# Mutating a minibinder against a DUF5655 domain-containing protein

The binder covered a face of the target built mainly from strands, where aromatic and aliphatic side chains lay among charged ones, bordered by loops and a stretch of helix. The target was a DUF5655 domain-containing protein from Actinomycetes, and the binder was a helical miniprotein of 91 residues.

Target sequence: MQEPAGPEDLLRGFPDSLAIYREVKQAVDEIGEASVRTAKSQVAFRRRRGFAYVWRPGQYVASDVPLVLSLALPHEIHSERFKEVVHPSPGAWMHHLELRGPRGVDEEVRGWLAEAWAAAG

Starting binder: MSEKELKEKLKKLFEKLLEAAEKNENLKHKATHLKYIRNVIKKIEKGEFEETDKPPAEFALAQVAREGPDDEEIKKVVKEMLKVIGELWAL

The predicted pose of the binder on its target:
């Protein structure tokens, strides 16, 4: 049984999720240098630490959402777009954004990705 | 607290969450979330918890607390579980 070779292999068979992933990846590439770690079911974008994560919620919870983007920041971003915002430790806020199509990766999201990237370096 | 003590605390908190959820008719529909959380706890026990497991685990716990009734016990337990997971990750 082969493990996924990378993010596009991981999302093979889920074209809506793959399209969103590609838009997120392009946005990160335009911001700055980051490494990509692919686990069995998730993708992490990293500098010194992970700052953005994409994953399919339907494999974990009851959801028809193709992809969630989770953004790590040292402070809370206030937006109704986040499905959940979690504060597990004093310097860590995780913002979970449900994305239903590539158009969801807009200038606002790109700005949040840039903030998360900057905080991770 | 030691890693062993944190893991044991997490298990006990999850048992409390399950007990509270069984008393709550509105949480019957969150069986998938609770099953996933159980699997995360098993990963933590085995030393297999990874950075990429954190976001879905945090999301699932937050969803249980948000979509339950106004049950302060469930919200308290979820908040404490999130703290313990964060402490385990920082080790």
């Amino acid at each position: 049984m082969q493990e996924p070779a990378g993010p596009e292999d991981l999302l093979r068979g889920f074209p809506d999720s793959l399209a969103i992933y590609r838009e997120v990846k392009q946005a990160v590439d335009e911001i700055g240098e980051a490494s990509v770690r692919t686990a069995k079911s998730q993708v992490a974008f990293r500098r010194r630490r992970g700052f953005a994560y994409v994953w399919r919620p339907g494999q974990y919870v009851a959801s028809d959402v193709p992809l969630v983007l989770s953004l790590a920041l040292p402070h809370e971003i206030h937006s109704e777009r986040f499905k959940e915002v979690v504060h597990p430790s004093p310097g860590a806020w995780m913002h979970h954004l449900e994305l239903r199509g590539p158009r969801g990766v807009d200038e606002e999201v790109r700005g949040w990705l840039a903030e998360a990237w900057a905080a991770a370096g | 607290m030691s890693e062993k003590e944190l893991k044991e605390k997490l298990k006990k908190l999850f048992e409390k969450l399950l007990e509270a959820a069984e008393k709550n008719e509105n949480l019957k529909h969150k069986a998938t979330h609770l099953k996933y959380i159980r699997n995360v706890i098993k990963k933590i026990e085995k030393g297999e918890f990874e950075e990429t497991d954190k976001p879905p685990a945090e999301f699932a716990l937050a969803q249980v607390a948000r979509e339950g009734p106004d049950d302060e016990e469930i919200k308290k337990v979820v908040k404490e579980m999130l703290k313990v997971i964060g402490e385990l990750w920082a080790l």

All structures and binding effects described here were computed, not measured at the bench. Each round made one mutation in the working design, the best binder up to that point, and was judged against it.

## Round 1: F59Y

Binder F59, in helix 3, rested against target W55, K83, E84 and H96. With tyrosine there, predicted binding was essentially unchanged, and phenylalanine stayed. The tyrosine kept those neighbors, reached target V68 and hydrogen-bonded to target E98. That bond may only have repaid the cost of taking a hydroxyl out of water.

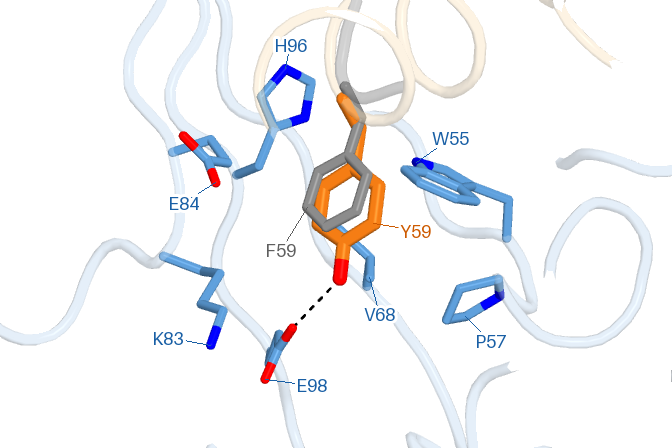
F59Y, with the old side chain gray, the new one orange and target residues, including W55, H96 and E98, blue. Each close-up shows one of several predicted models, with close polar atoms joined by dashes; the discussion ignores those that don't recur across predictions.

## Round 2: F59I

Isoleucine replaced the same ring beside target W55 and H96. Predicted affinity fell sharply, and the binder could no longer be placed with confidence. A short, branched side chain probably could not stand in for the broad aromatic face.

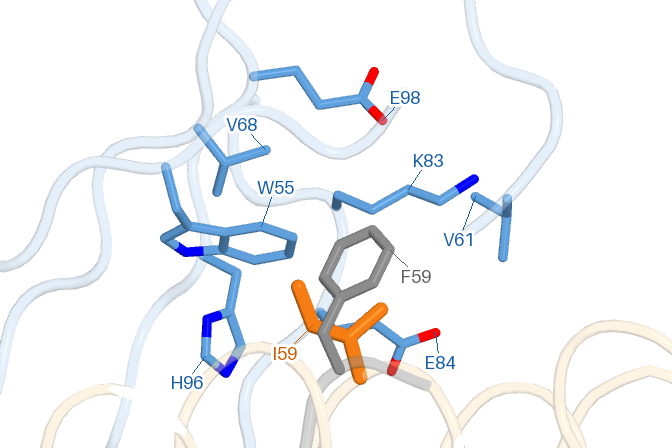
F59I among target W55, V61, K83 and H96.

## Round 3: P56Y

Binder P56, early in helix 3, nestled against target Q42, W55 and Y60. Computed binding went down with tyrosine. The new ring kept W55 and Y60 but lost Q42, while binder E51 lost its hydrogen bond to the target G50 backbone. The extra bulk likely shifted a closely fitted helix.

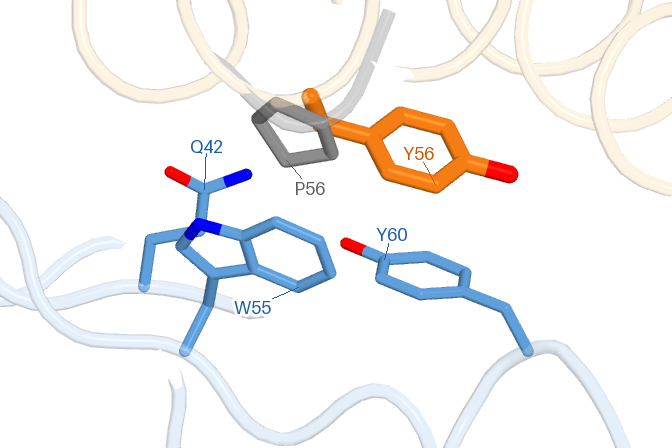
P56Y beside target Q42, W55 and Y60.

## Round 4: E51K

Binder E51, in helix 3, formed a salt bridge with target R46 and hydrogen bonds to target Y53 and the G50 backbone. Changing it to lysine greatly reduced predicted binding. No reliable bound arrangement emerged, plausibly because the attraction to R46 had become repulsion.

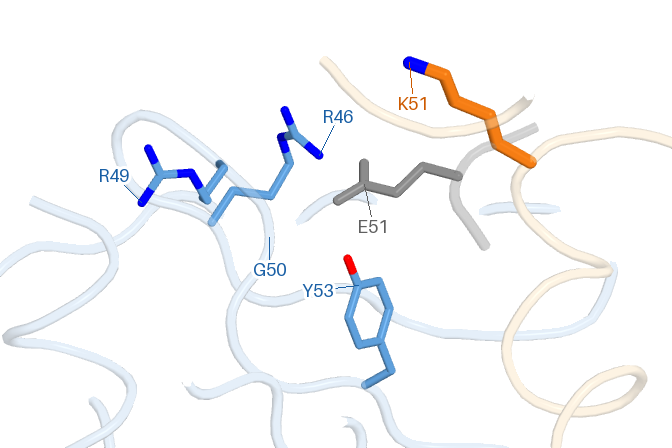
E51K near target R46, R49, G50 and Y53.

## Round 5: V40A

Binder V40, in helix 2, had no consistent contact with the target. Predicted affinity rose with alanine, and V40A entered the working design. Alanine made no steady contact either, but binder H29 now met target A62, and binder F59 and Q63 replaced H33 against target V61. Some other contacts lapsed. The smaller side chain may have let the helices settle differently.

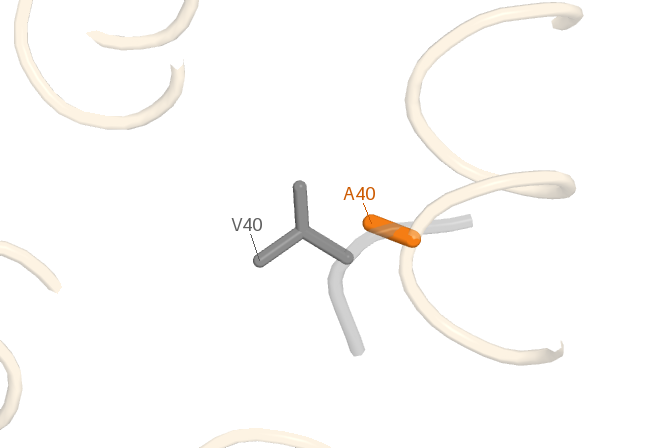
V40A, with no target residue close enough to draw.

## Round 6: E72K

Binder E72, in helix 4, also lacked a steady target partner. Reversing its charge left predicted affinity about the same, and the mutation was not kept. Lysine found no partner either, suggesting that charge mattered little here.

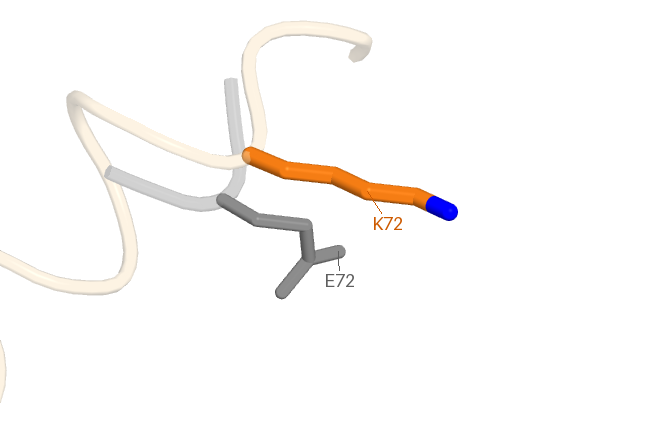
E72K, with no target residue in drawing range.

## Round 7: F59Y

With V40A in place, binder F59 touched target V61 as well as W55, K83, E84 and H96. Substituting tyrosine decreased predicted affinity. It nevertheless added target P57 and V68 and the hydrogen bond to E98, so the contacts alone did not explain the decline. Perhaps the hydroxyl was harder to accommodate in the resettled interface.

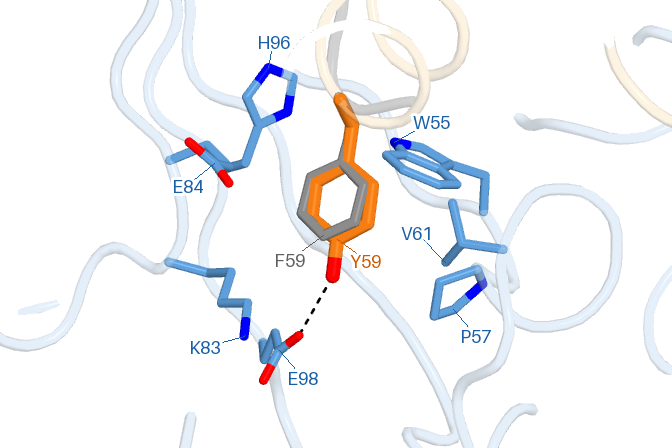
F59Y among target W55, P57, V61, H96 and E98.

## Round 8: F59N

Asparagine took the place of binder F59 among target W55, V61 and H96. Computed binding went down steeply, leaving no trustworthy placement of the binder. A small polar amide presumably lost the ring's packing and was costly to bury.

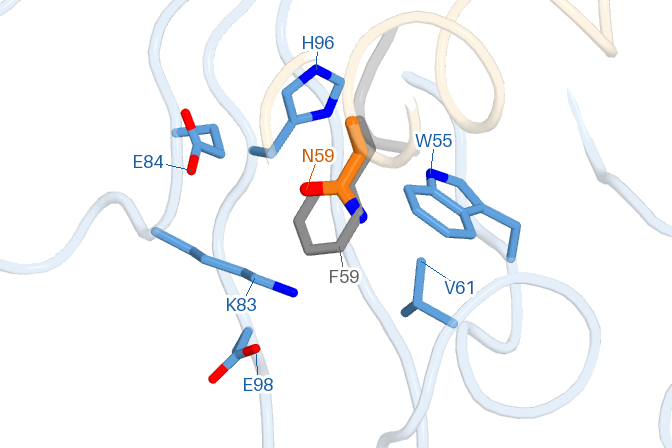
F59N near target W55, V61, H96 and E98.

## Round 9: K54L

Binder K54 lay in helix 3 without steadily touching the target. Leucine improved predicted binding, so K54L joined V40A in the working design. Leucine had no regular target partner, but binder E48 gained a salt bridge to target K40. Binder E51 again leaned on target Y53, and binder Q63 regained a hydrogen bond to target E84, although binder T52 lost its packing against target Q42. Leucine may have steadied the start of the helix.

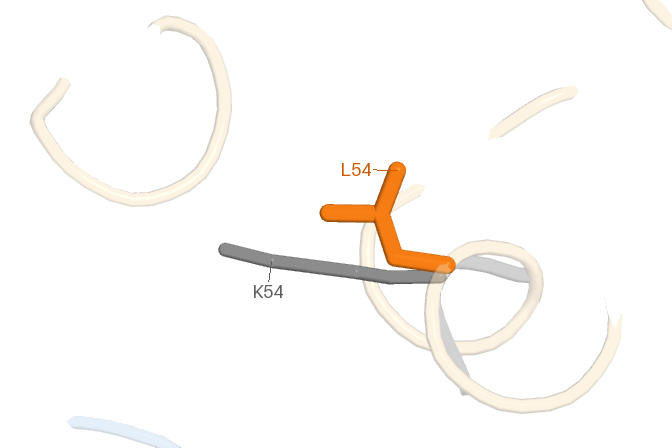
K54L, with no target residue near enough to show.

## Round 10: W89E

Binder W89, in helix 4, lay against target Y53 and M94. Predicted affinity fell when it became glutamate. The new side chain only grazed M94, and binder L82 parted from target V86. A carboxylate was probably a poor cover for this largely nonpolar patch.

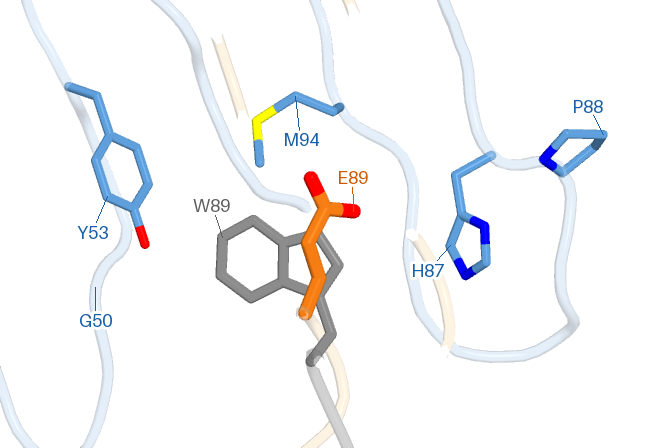
W89E near target Y53, P88 and M94.

## Round 11: G86H

Binder G86, in helix 4, just brushed target loop residues P88 and S89. With histidine, predicted binding was strongly reduced. Yet the ring pressed against both residues and hydrogen-bonded to S89. These gains did not account for the loss, though glycine may have allowed a close approach that a bulky side chain strained.

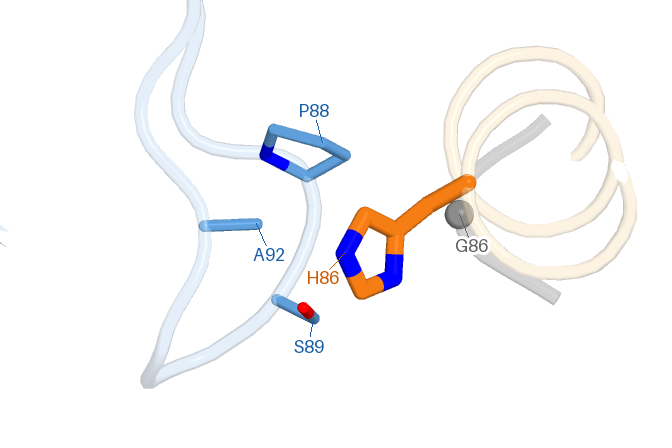
G86H beside target P88, S89 and A92.

## Round 12: F59Y

In the design carrying V40A and K54L, binder F59 contacted target W55, K83, E84 and H96. Computed binding went down on mutation to tyrosine. The hydrogen bond to target E98 reappeared, but the ring left target E84, as did the hydrogen bond from binder Q63. Satisfying the hydroxyl may have drawn the ring out of position.

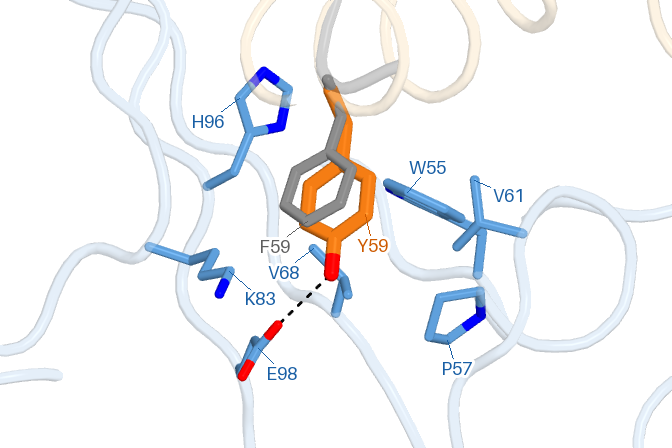
F59Y among target W55, V68, K83, H96 and E98.

## Round 13: G86Q

Glutamine replaced binder G86, which lightly touched target P88 and S89. Predicted affinity decreased, though less than with histidine. Glutamine packed against both loop residues, so added contact again failed to help. If space was tight, its flexibility may have eased the crowding relative to a rigid ring.

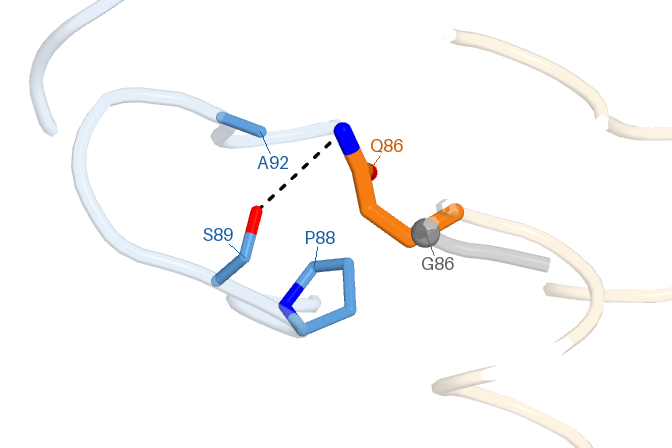
G86Q beside target P88, S89 and A92.

## Round 14: A21V

Binder A21, in helix 1, made no lasting target contact. Computed binding went up with valine, and A21V was carried forward with V40A and K54L. Valine also stayed off the target, but binder T32 reached target A62 and binder T52 settled against target Q42 and Y53, while binder Q63 lost its bond to target E84. Altered packing within the binder was a plausible cause.

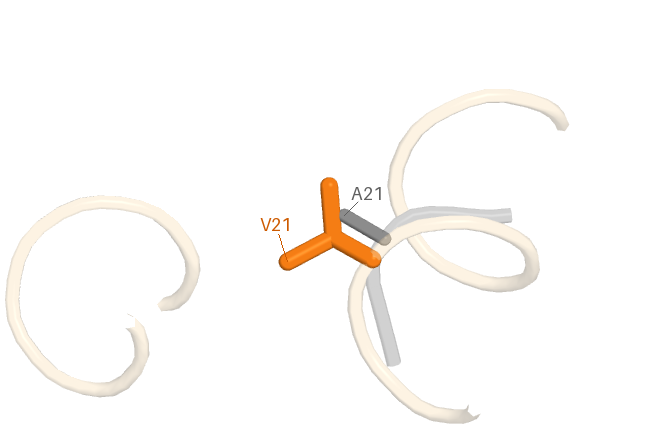
A21V, with no target residue close enough to appear.

## Round 15: E58F

Binder E58, in helix 3, touched target V86 and M94 and hydrogen-bonded to target H96. Phenylalanine reduced predicted binding. It kept V86 and M94 and added target P88, but lost the hydrogen bond, and binder L82 came away from V86. The extra nonpolar surface apparently did not compensate.

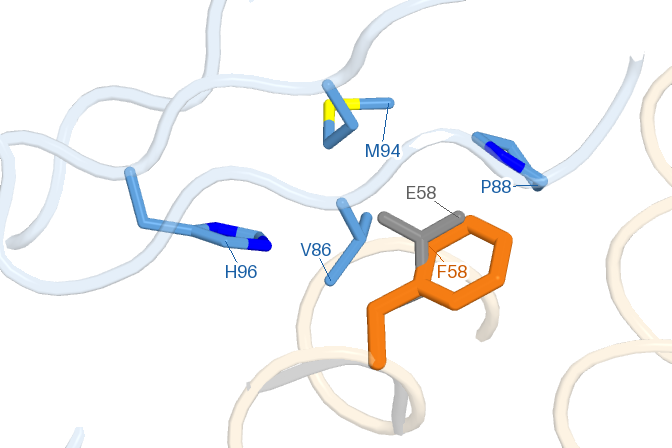
E58F among target V86, P88, M94 and H96.

## Round 16: T52Y

Binder T52, in helix 3, fitted against target A39, Q42 and Y53, hydrogen-bonding to Q42. With tyrosine, predicted affinity fell. That bond and the Y53 contact disappeared, along with the salt bridges from binder E48 and E50 to target K40 and R37. The large ring likely displaced the neighboring binder loop.

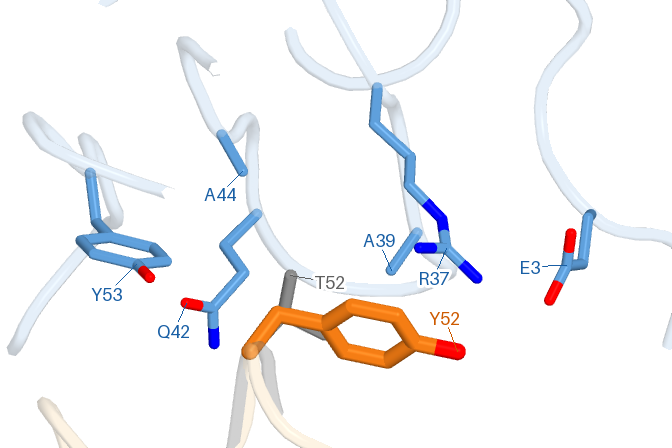
T52Y near target R37, A39, Q42 and Y53.

## Round 17: F59W

Binder F59 now sat among target W55, V61, V68, K83, E84 and H96. Predicted affinity decreased sharply with tryptophan. The larger ring reached target P57 but lost V68 and K83, suggesting that it could not sit where phenylalanine had.

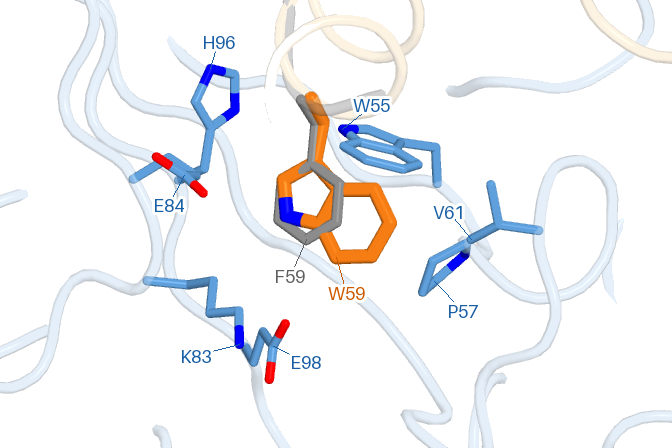
F59W among target W55, P57, V61, E84 and H96.

## The resulting design

The best design carried A21V, V40A and K54L. Its predicted binding was greatly improved over the start, and its interface was modelled with confidence.

Final binder: MSEKELKEKLKKLFEKLLEAVEKNENLKHKATHLKYIRNAIKKIEKGEFEETDLPPAEFALAQVAREGPDDEEIKKVVKEMLKVIGELWAL

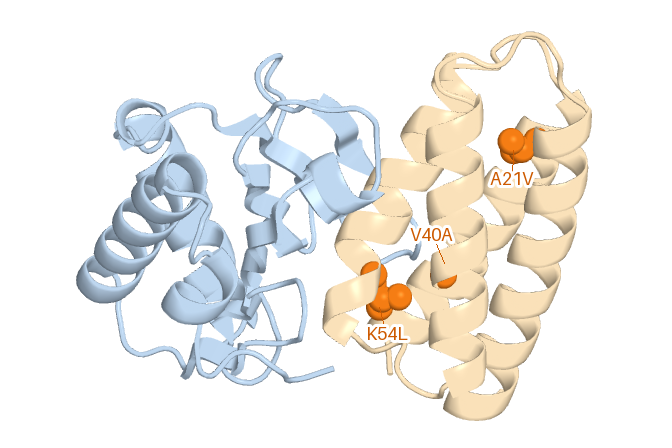
The final complex, with the target pale blue, the binder pale orange and the side chains from A21V, V40A and K54L as orange spheres.

## What this target wants from a binder

The predictions favored an interface carried by binder helix 3. Position 59, beside target W55 and H96, did best with phenylalanine: tyrosine at most matched it, and isoleucine, asparagine and tryptophan were far poorer. Compact residues suited binder positions 52 and 56, where threonine and proline outperformed tyrosine near target Q42. Glutamate was preferred at binder position 51, facing target R46, and at 58, facing target H96. In binder helix 4, the predictions favored tryptophan at 89 over target Y53 and M94, and glycine at 86 beside the target loop.

The changes to avoid were reversing the charge at binder position 51, adding bulk at 52, 56 or 86, giving up the hydrogen bond at 58 and placing an acid at 89. Every gain in predicted affinity came from a nonpolar substitution at a position with no steady target contact. The predictions thus favored keeping the contact residues and adjusting the scaffold that held them.